# Reading a nanobody interface on an Arabidopsis Gnk2-homologous domain

The surface our nanobody covers is a patch of beta strands and adjoining loops, where hydrophobic side chains lie beside polar and charged ones. It belongs to the Gnk2-homologous domain of putative cysteine-rich repeat secretory protein 5 from Arabidopsis thaliana.

Target sequence: SQMLIDCTQFDNVTRTSSYLSNRDTVLSTLRNRSSIGSYSNATAGLSPNTIYGMFLCRGDLNRTSCSDCVNATTLEIYKSCFYRKSALVISNECIVRYSNVSF

Starting nanobody: EVQLLESGGGEVQPGGSLRLSCAASGFTFSDYVMHWYRQAPGKQREWVSTIIFEWYPRYASSVKGRFTISRDNAKNTLYLQMSSLRAEDTAVYYCAKNERPLSLDREPAYWGQGTLVTVKP

Every structure and every change in binding here is a computational prediction, unconfirmed by measurement. Numbering runs sequentially along each chain, without an antibody scheme, and residues belong to the binder unless marked as the target's. Each candidate carries replacements in the binding loops, CDR1 to CDR3, and is built from and compared with the baseline, the best design so far.

## 1. W55I

Trp55 in CDR2 lies against target Leu56, Arg58, Asn92, Cys94 and Ile95, and hydrogen-bonds to the backbone of target Ser91. With W55I, would the modelled binder hold on more firmly?

Prediction: No, far less firmly. No reliable pose emerges. Isoleucine probably cannot cover the surface that the broad indole ring spans.

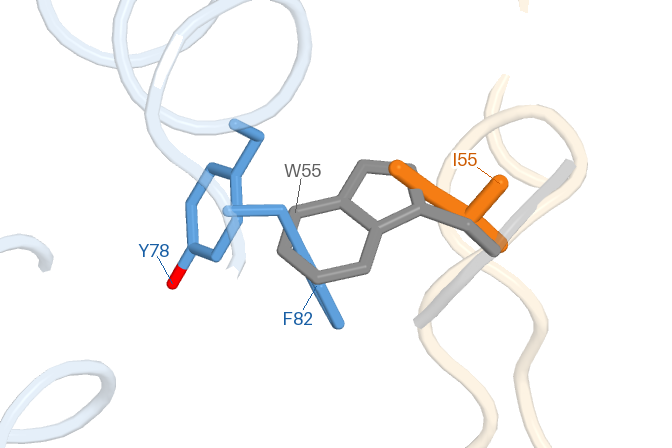
W55I with the old binder laid onto the new pose, showing the old side chain in gray, the new in orange, and target Tyr78 and Phe82 in blue. In every panel, a dashed line is a polar contact in that particular model; the description keeps to bonds found in a majority of the models.

## 2. V33L+F53P+L102D

Val33 in CDR1 grazes target Leu4, Phe53 in CDR2 rests on target Ile90, Ser91 and Asn92, and Leu102 in CDR3 meets target Gln2. Does V33L+F53P+L102D cost us any predicted binding?

Prediction: Yes, a great deal, and the binder's placement becomes uncertain. Proline may distort CDR2, but we cannot single out one replacement.

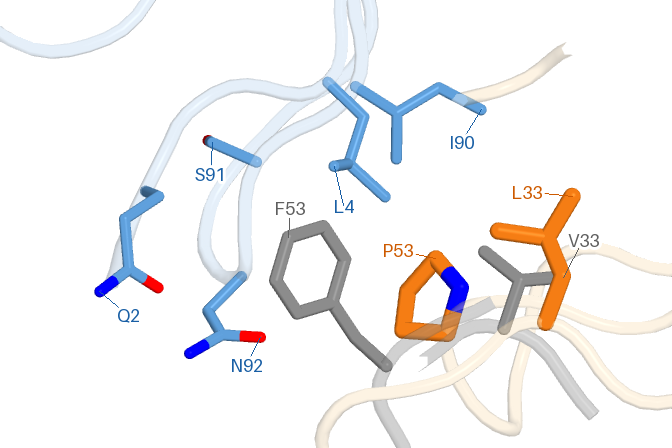
F53P and V33L with target Gln2, Leu4, Ile90, Ser91 and Asn92.

## 3. E54K+L104I

Glu54 in CDR2 brushes target Asn92, while Leu104 in CDR3 sits against target Leu4 and Asp6. Might E54K+L104I be expected to bind more poorly?

Prediction: Yes, poorer binding is expected. There is no dependable pose to inspect, and the charge reversal, the altered branching or both could be responsible.

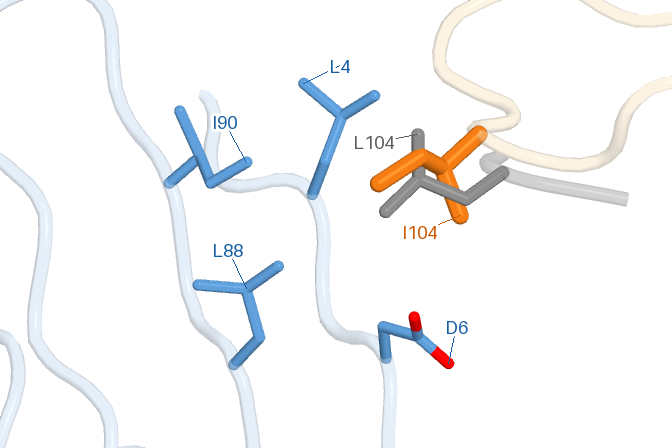
L104I with target Leu4, Asp6, Leu88 and Ile90.

## 4. I52Y+E54S+D105R

Ile52 in CDR2 touches target Ile90, Glu54 skims target Asn92, and Asp105 in CDR3 has no steady partner. Does I52Y+E54S+D105R show enhanced predicted affinity over the baseline?

Prediction: Yes, greatly enhanced, and this becomes the baseline. Tyr52 reaches both Leu4 and Ile90 of the target, and Leu104 gains target Ile5. Ser54 remains peripheral, and Arg105 makes no lasting contact. An aromatic ring bridging two hydrophobic strand residues plausibly helps, though removing two negative charges may also matter.

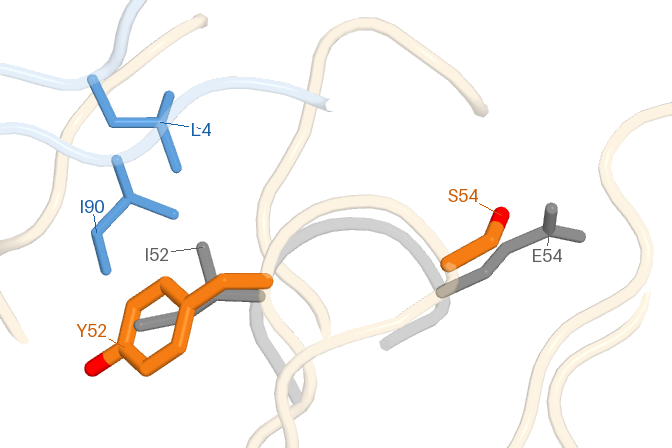
I52Y and E54S with target Leu4 and Ile90.

## 5. Y56A+L104Y

Tyr56 in CDR2 covers target Ile90 and Ile95, and Leu104 nestles among target Leu4, Ile5, Asp6, Leu88 and Ile90. Does Y56A+L104Y undermine the baseline's modelled grip?

Prediction: Yes, severely, leaving no trustworthy pose. Alanine may leave a gap while tyrosine crowds a space suited to leucine, but the effects are not separated.

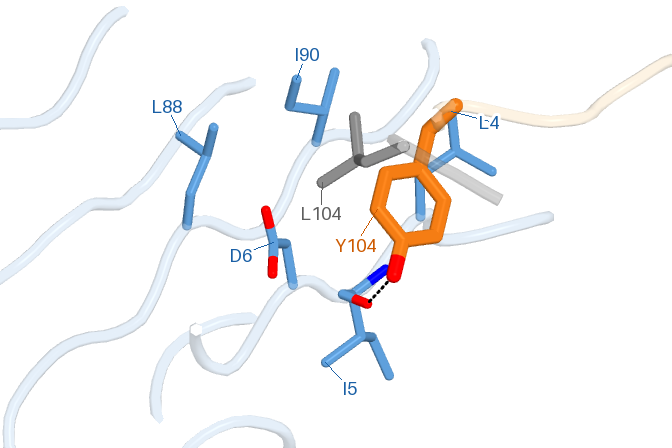
L104Y with target Leu4, Ile5, Asp6, Leu88 and Ile90.

## 6. D31H+F53H

Asp31 in CDR1 just reaches target Gln2, and Phe53 now lies across target Gln2, Leu4, Ile90, Ser91 and Asn92. True or false: D31H+F53H is predicted to bind less tightly than the baseline?

Prediction: False; binding is roughly equal, and the baseline stays. His31 hydrogen-bonds to target Gln2, while His53 keeps the same neighbours and bonds to the backbone of target Ile90. Target Leu4 gains Val33 and loses Leu102. Gains and losses may cancel.

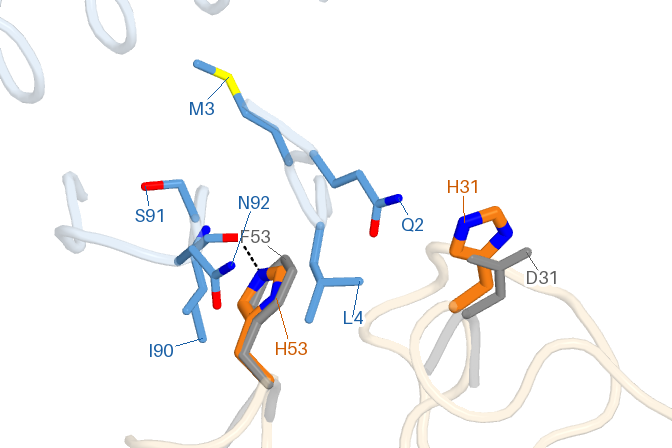
F53H and D31H with target Gln2, Met3, Leu4, Ile90, Ser91 and Asn92.

## 7. F53Q

Phe53 spans target Gln2, Leu4 and Ile90 through Asn92. With F53Q, would the modelled hold be firmer?

Prediction: No, about as firm as before, so we keep Phe53. Gln53 retains most of the packing and hydrogen-bonds to the backbones of target Gln2 and Ile90. Elsewhere, the Ser30 backbone bonds to target Gln2, Tyr56 meets target Leu56, and Arg105 forms a salt bridge with target Asp6. The new polar bonds may only repay the cost of shedding water.

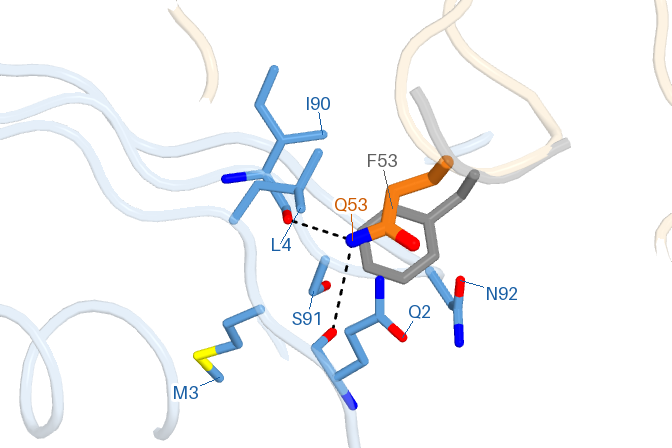
F53Q with target Gln2, Met3, Leu4, Ile90, Ser91 and Asn92.

## 8. R100N+L102Y

In CDR3, Arg100 has no steady target contact, and Leu102 leans on target Gln2 and Leu4. Does R100N+L102Y cost us anything in computed binding?

Prediction: No cost; binding holds, and the baseline is unchanged. Tyr102 keeps both partners, and Asn100 finds none. Tyr56 picks up target Leu56 and Arg105 target Gln9, while Phe53 loses target Gln2. Position 102 seems to accept a ring without needing one.

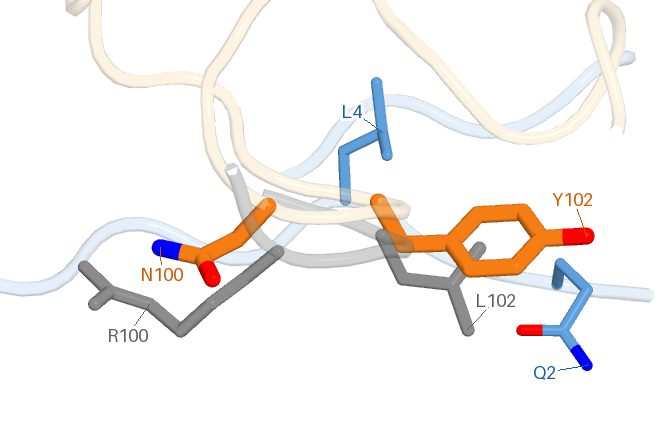
L102Y and R100N with target Gln2 and Leu4.

## 9. F53M+R105H

Phe53 covers the patch around target Leu4 and Ile90, whereas Arg105 lacks a stable partner. Might F53M+R105H be expected to bind more poorly?

Prediction: No; binding should be similar, and neither replacement is kept. Met53 preserves the ring's contacts, probably because it is hydrophobic and flexible. His105 grazes target Asp6 and Thr8, Tyr56 gains target Leu56, and Leu102 lets go of target Gln2.

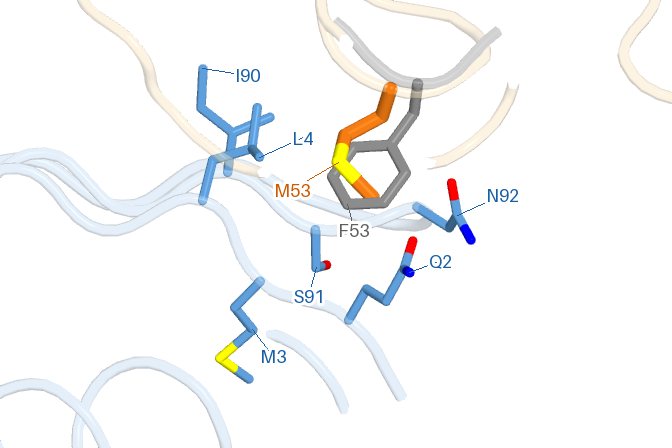
F53M with target Gln2, Met3, Leu4, Ile90, Ser91 and Asn92.

## 10. W55V

Trp55 now contacts target Leu56 through Arg58 and Asn92 through Ile95, with hydrogen bonds to the backbones of target Ser91 and Asn92. Does W55V show enhanced predicted affinity?

Prediction: No, sharply diminished. The binder finds no convincing pose. Valine is probably too small for this site, and its side chain cannot hydrogen-bond.

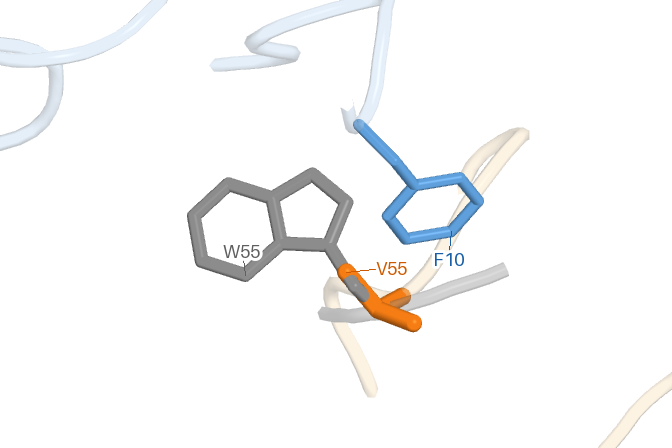
W55V with the old binder laid onto the new pose, and target Phe10.

## 11. W55L

Trp55 joins the target strand residues Leu56 and Ile95 to the loop around target Asn92. Does W55L undermine that modelled fit?

Prediction: Yes, badly, and no pose can be trusted. With isoleucine, valine and leucine all falling short, hydrophobicity alone seems insufficient. The site likely favors the indole's flat shape, its hydrogen-bond donor, or both.

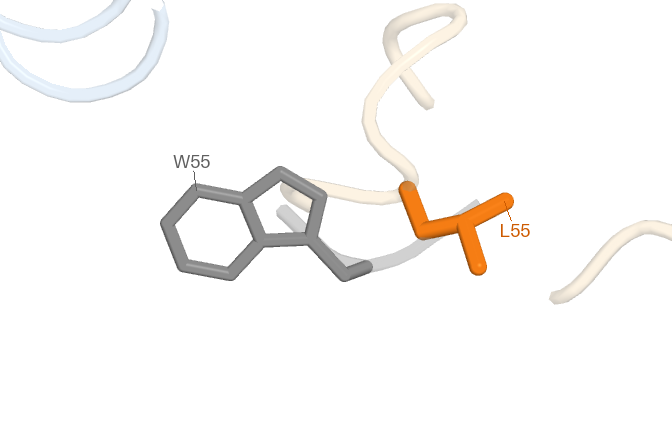
W55L with the old binder laid onto the new pose, and no target residue near enough to draw.

## 12. L102N+L104I

Leu102 touches target Gln2 and Leu4, and Leu104 touches target Leu4, Ile5, Asp6, Leu88 and Ile90. True or false: L102N+L104I is predicted to bind less tightly?

Prediction: False; it binds slightly more tightly and becomes the baseline. Asn102 lies against target Gln2 and hydrogen-bonds to it. Ile104 keeps every partner except target Ile5, and Trp55 loses target Glu93. L104I also appeared in candidate 3, so that loss may reflect E54K or the different background.

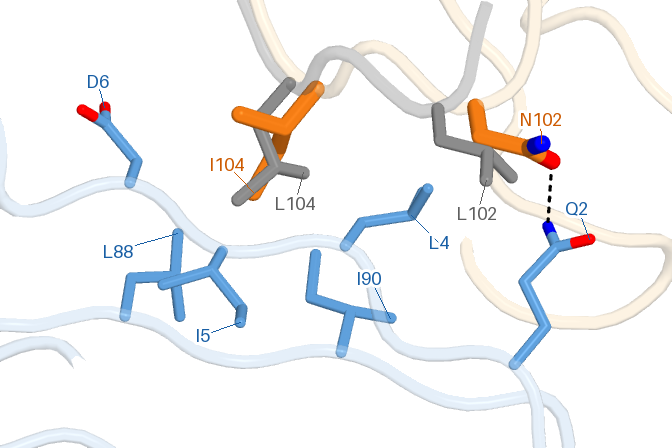
L104I and L102N with target Gln2, Leu4, Ile5, Asp6, Leu88 and Ile90.

## 13. F53R

Phe53 still rests on target Gln2, Leu4, Ile90, Ser91 and Asn92. Would F53R give a firmer modelled hold?

Prediction: No, a far weaker one, without a reliable pose. Burying a long, charged side chain beside target Leu4 and Ile90 is probably costly.

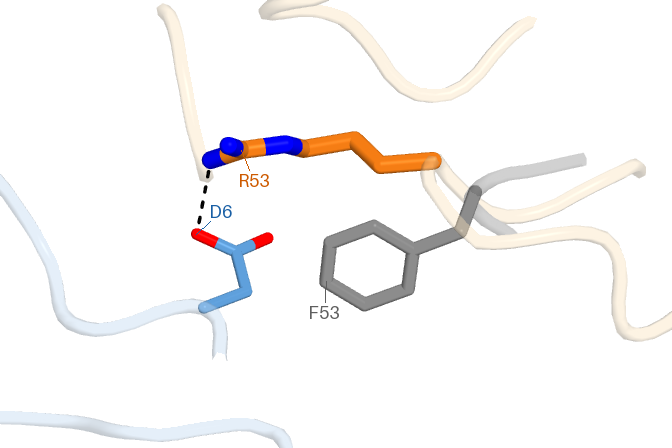
F53R with the old binder laid onto the new pose, and target Asp6.

## 14. F29V+E99K

Neither Phe29 in CDR1 nor Glu99 in CDR3 steadily touches the target. Does F29V+E99K cost us any predicted binding?

Prediction: Yes, a little. The new residues also lack steady contacts, yet Asn102 loses target Gln2, while Trp55 regains target Glu93 and Arg105 forms a salt bridge with target Asp6. The effect may be indirect, through loop shape.

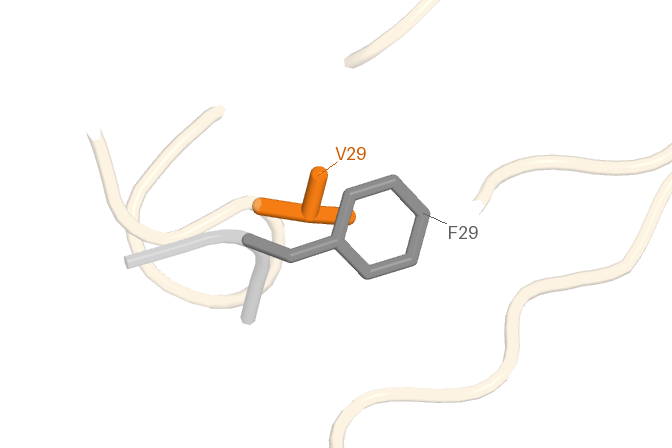
F29V, with no target residue near enough to draw.

## 15. F53T

The Phe53 ring stretches from target Gln2 and Leu4 to target Ile90, Ser91 and Asn92. Might F53T be expected to bind more poorly?

Prediction: Yes, much poorer binding is expected, and the placement is uncertain. Short, branched threonine probably lacks the reach that glutamine and methionine showed on an earlier baseline.

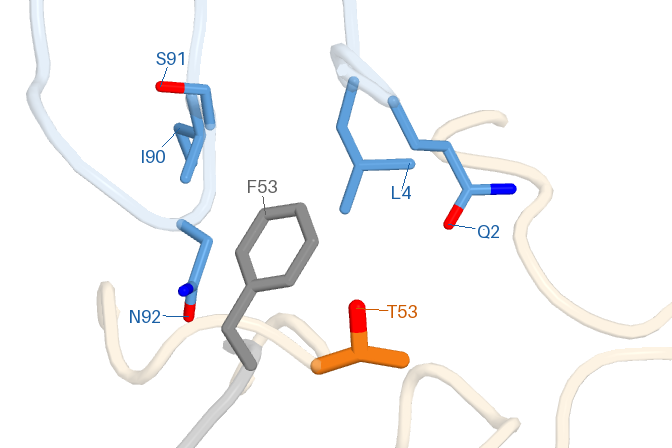
F53T with target Gln2, Leu4, Ile90, Ser91 and Asn92.

## 16. N102S

Asn102 sits against target Gln2 and shares a hydrogen bond with it. Does N102S show enhanced predicted affinity?

Prediction: Yes, slightly enhanced, giving a new baseline. Ser102 only brushes target Gln2 and Leu4, and Trp55 recovers target Glu93. The hydrogen bond appears dispensable, and a smaller residue may let the rest of the interface settle.

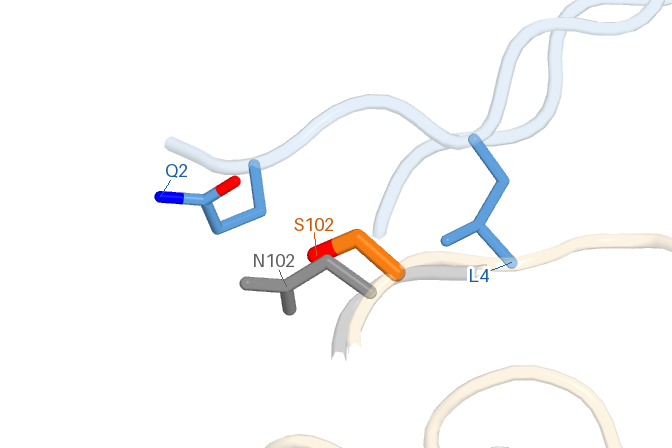
N102S with target Gln2 and Leu4.

## 17. F53H

Phe53 again contacts target Gln2, Leu4, Ile90, Ser91 and Asn92. Does F53H alone undermine the baseline's predicted binding?

Prediction: Yes, greatly. His53 keeps most of the packing and hydrogen-bonds to the backbones of target Gln2 and Ile90, while Arg105 bonds to target Gln9. These contacts do not explain the loss. Candidate 6 tolerated His53, but it also carried His31, Leu102 and Leu104, so context probably matters.

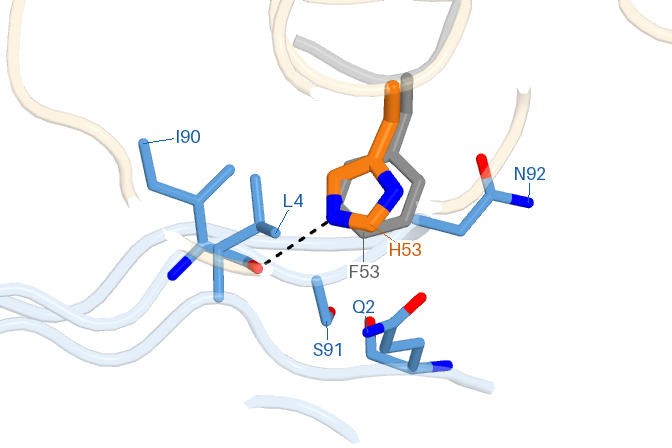
F53H with target Gln2, Leu4, Ile90, Ser91 and Asn92.

## What does this target want from a binder?

The best design is candidate 16, carrying I52Y+E54S+L102S+L104I+D105R. It is predicted to bind far better than the starting nanobody, with moderate confidence in the modelled interface.

Final sequence: EVQLLESGGGEVQPGGSLRLSCAASGFTFSDYVMHWYRQAPGKQREWVSTIYFSWYPRYASSVKGRFTISRDNAKNTLYLQMSSLRAEDTAVYYCAKNERPSSIRREPAYWGQGTLVTVKP

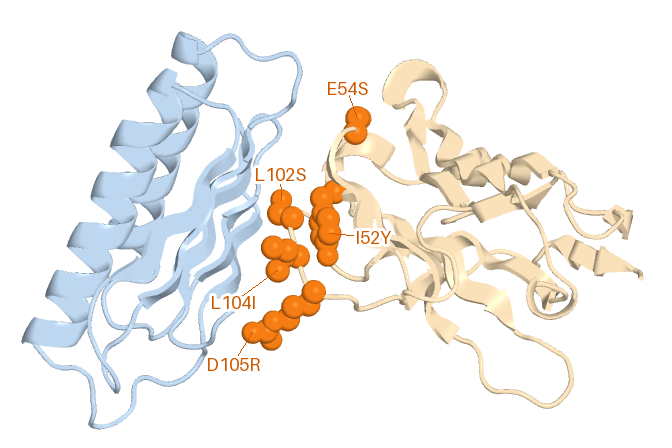
The final complex, with the target pale blue, the binder pale orange, and side chains that differ from the start as orange spheres.

The predictions favor an aromatic CDR2 over the target's hydrophobic strand residues. Tyr52 bridges target Leu4 and Ile90, and Tyr56 covers target Leu56, Ile90 and Ile95, although neither position was changed alone. Trp55 combines broad packing with hydrogen bonds to the target backbone. Phenylalanine is the safest choice at 53, where glutamine, methionine and histidine at best kept pace on an earlier baseline.

In CDR3, they favor leucine or isoleucine at 104, against target Leu4, Asp6, Leu88 and Ile90, and slightly prefer a small polar residue at 102. Arg105 forms a salt bridge with target Asp6 in the final model, but that contact comes and goes among candidates.

The predictions argue against aliphatic residues at 55, and against arginine, threonine or an unaccompanied histidine replacement at 53. Pro53, Lys54, Ala56 and Tyr104 are suspect too, though each was tried only in combination. Extra hydrogen bonds alone do not promise better predicted binding on this surface, so preserve the packing first.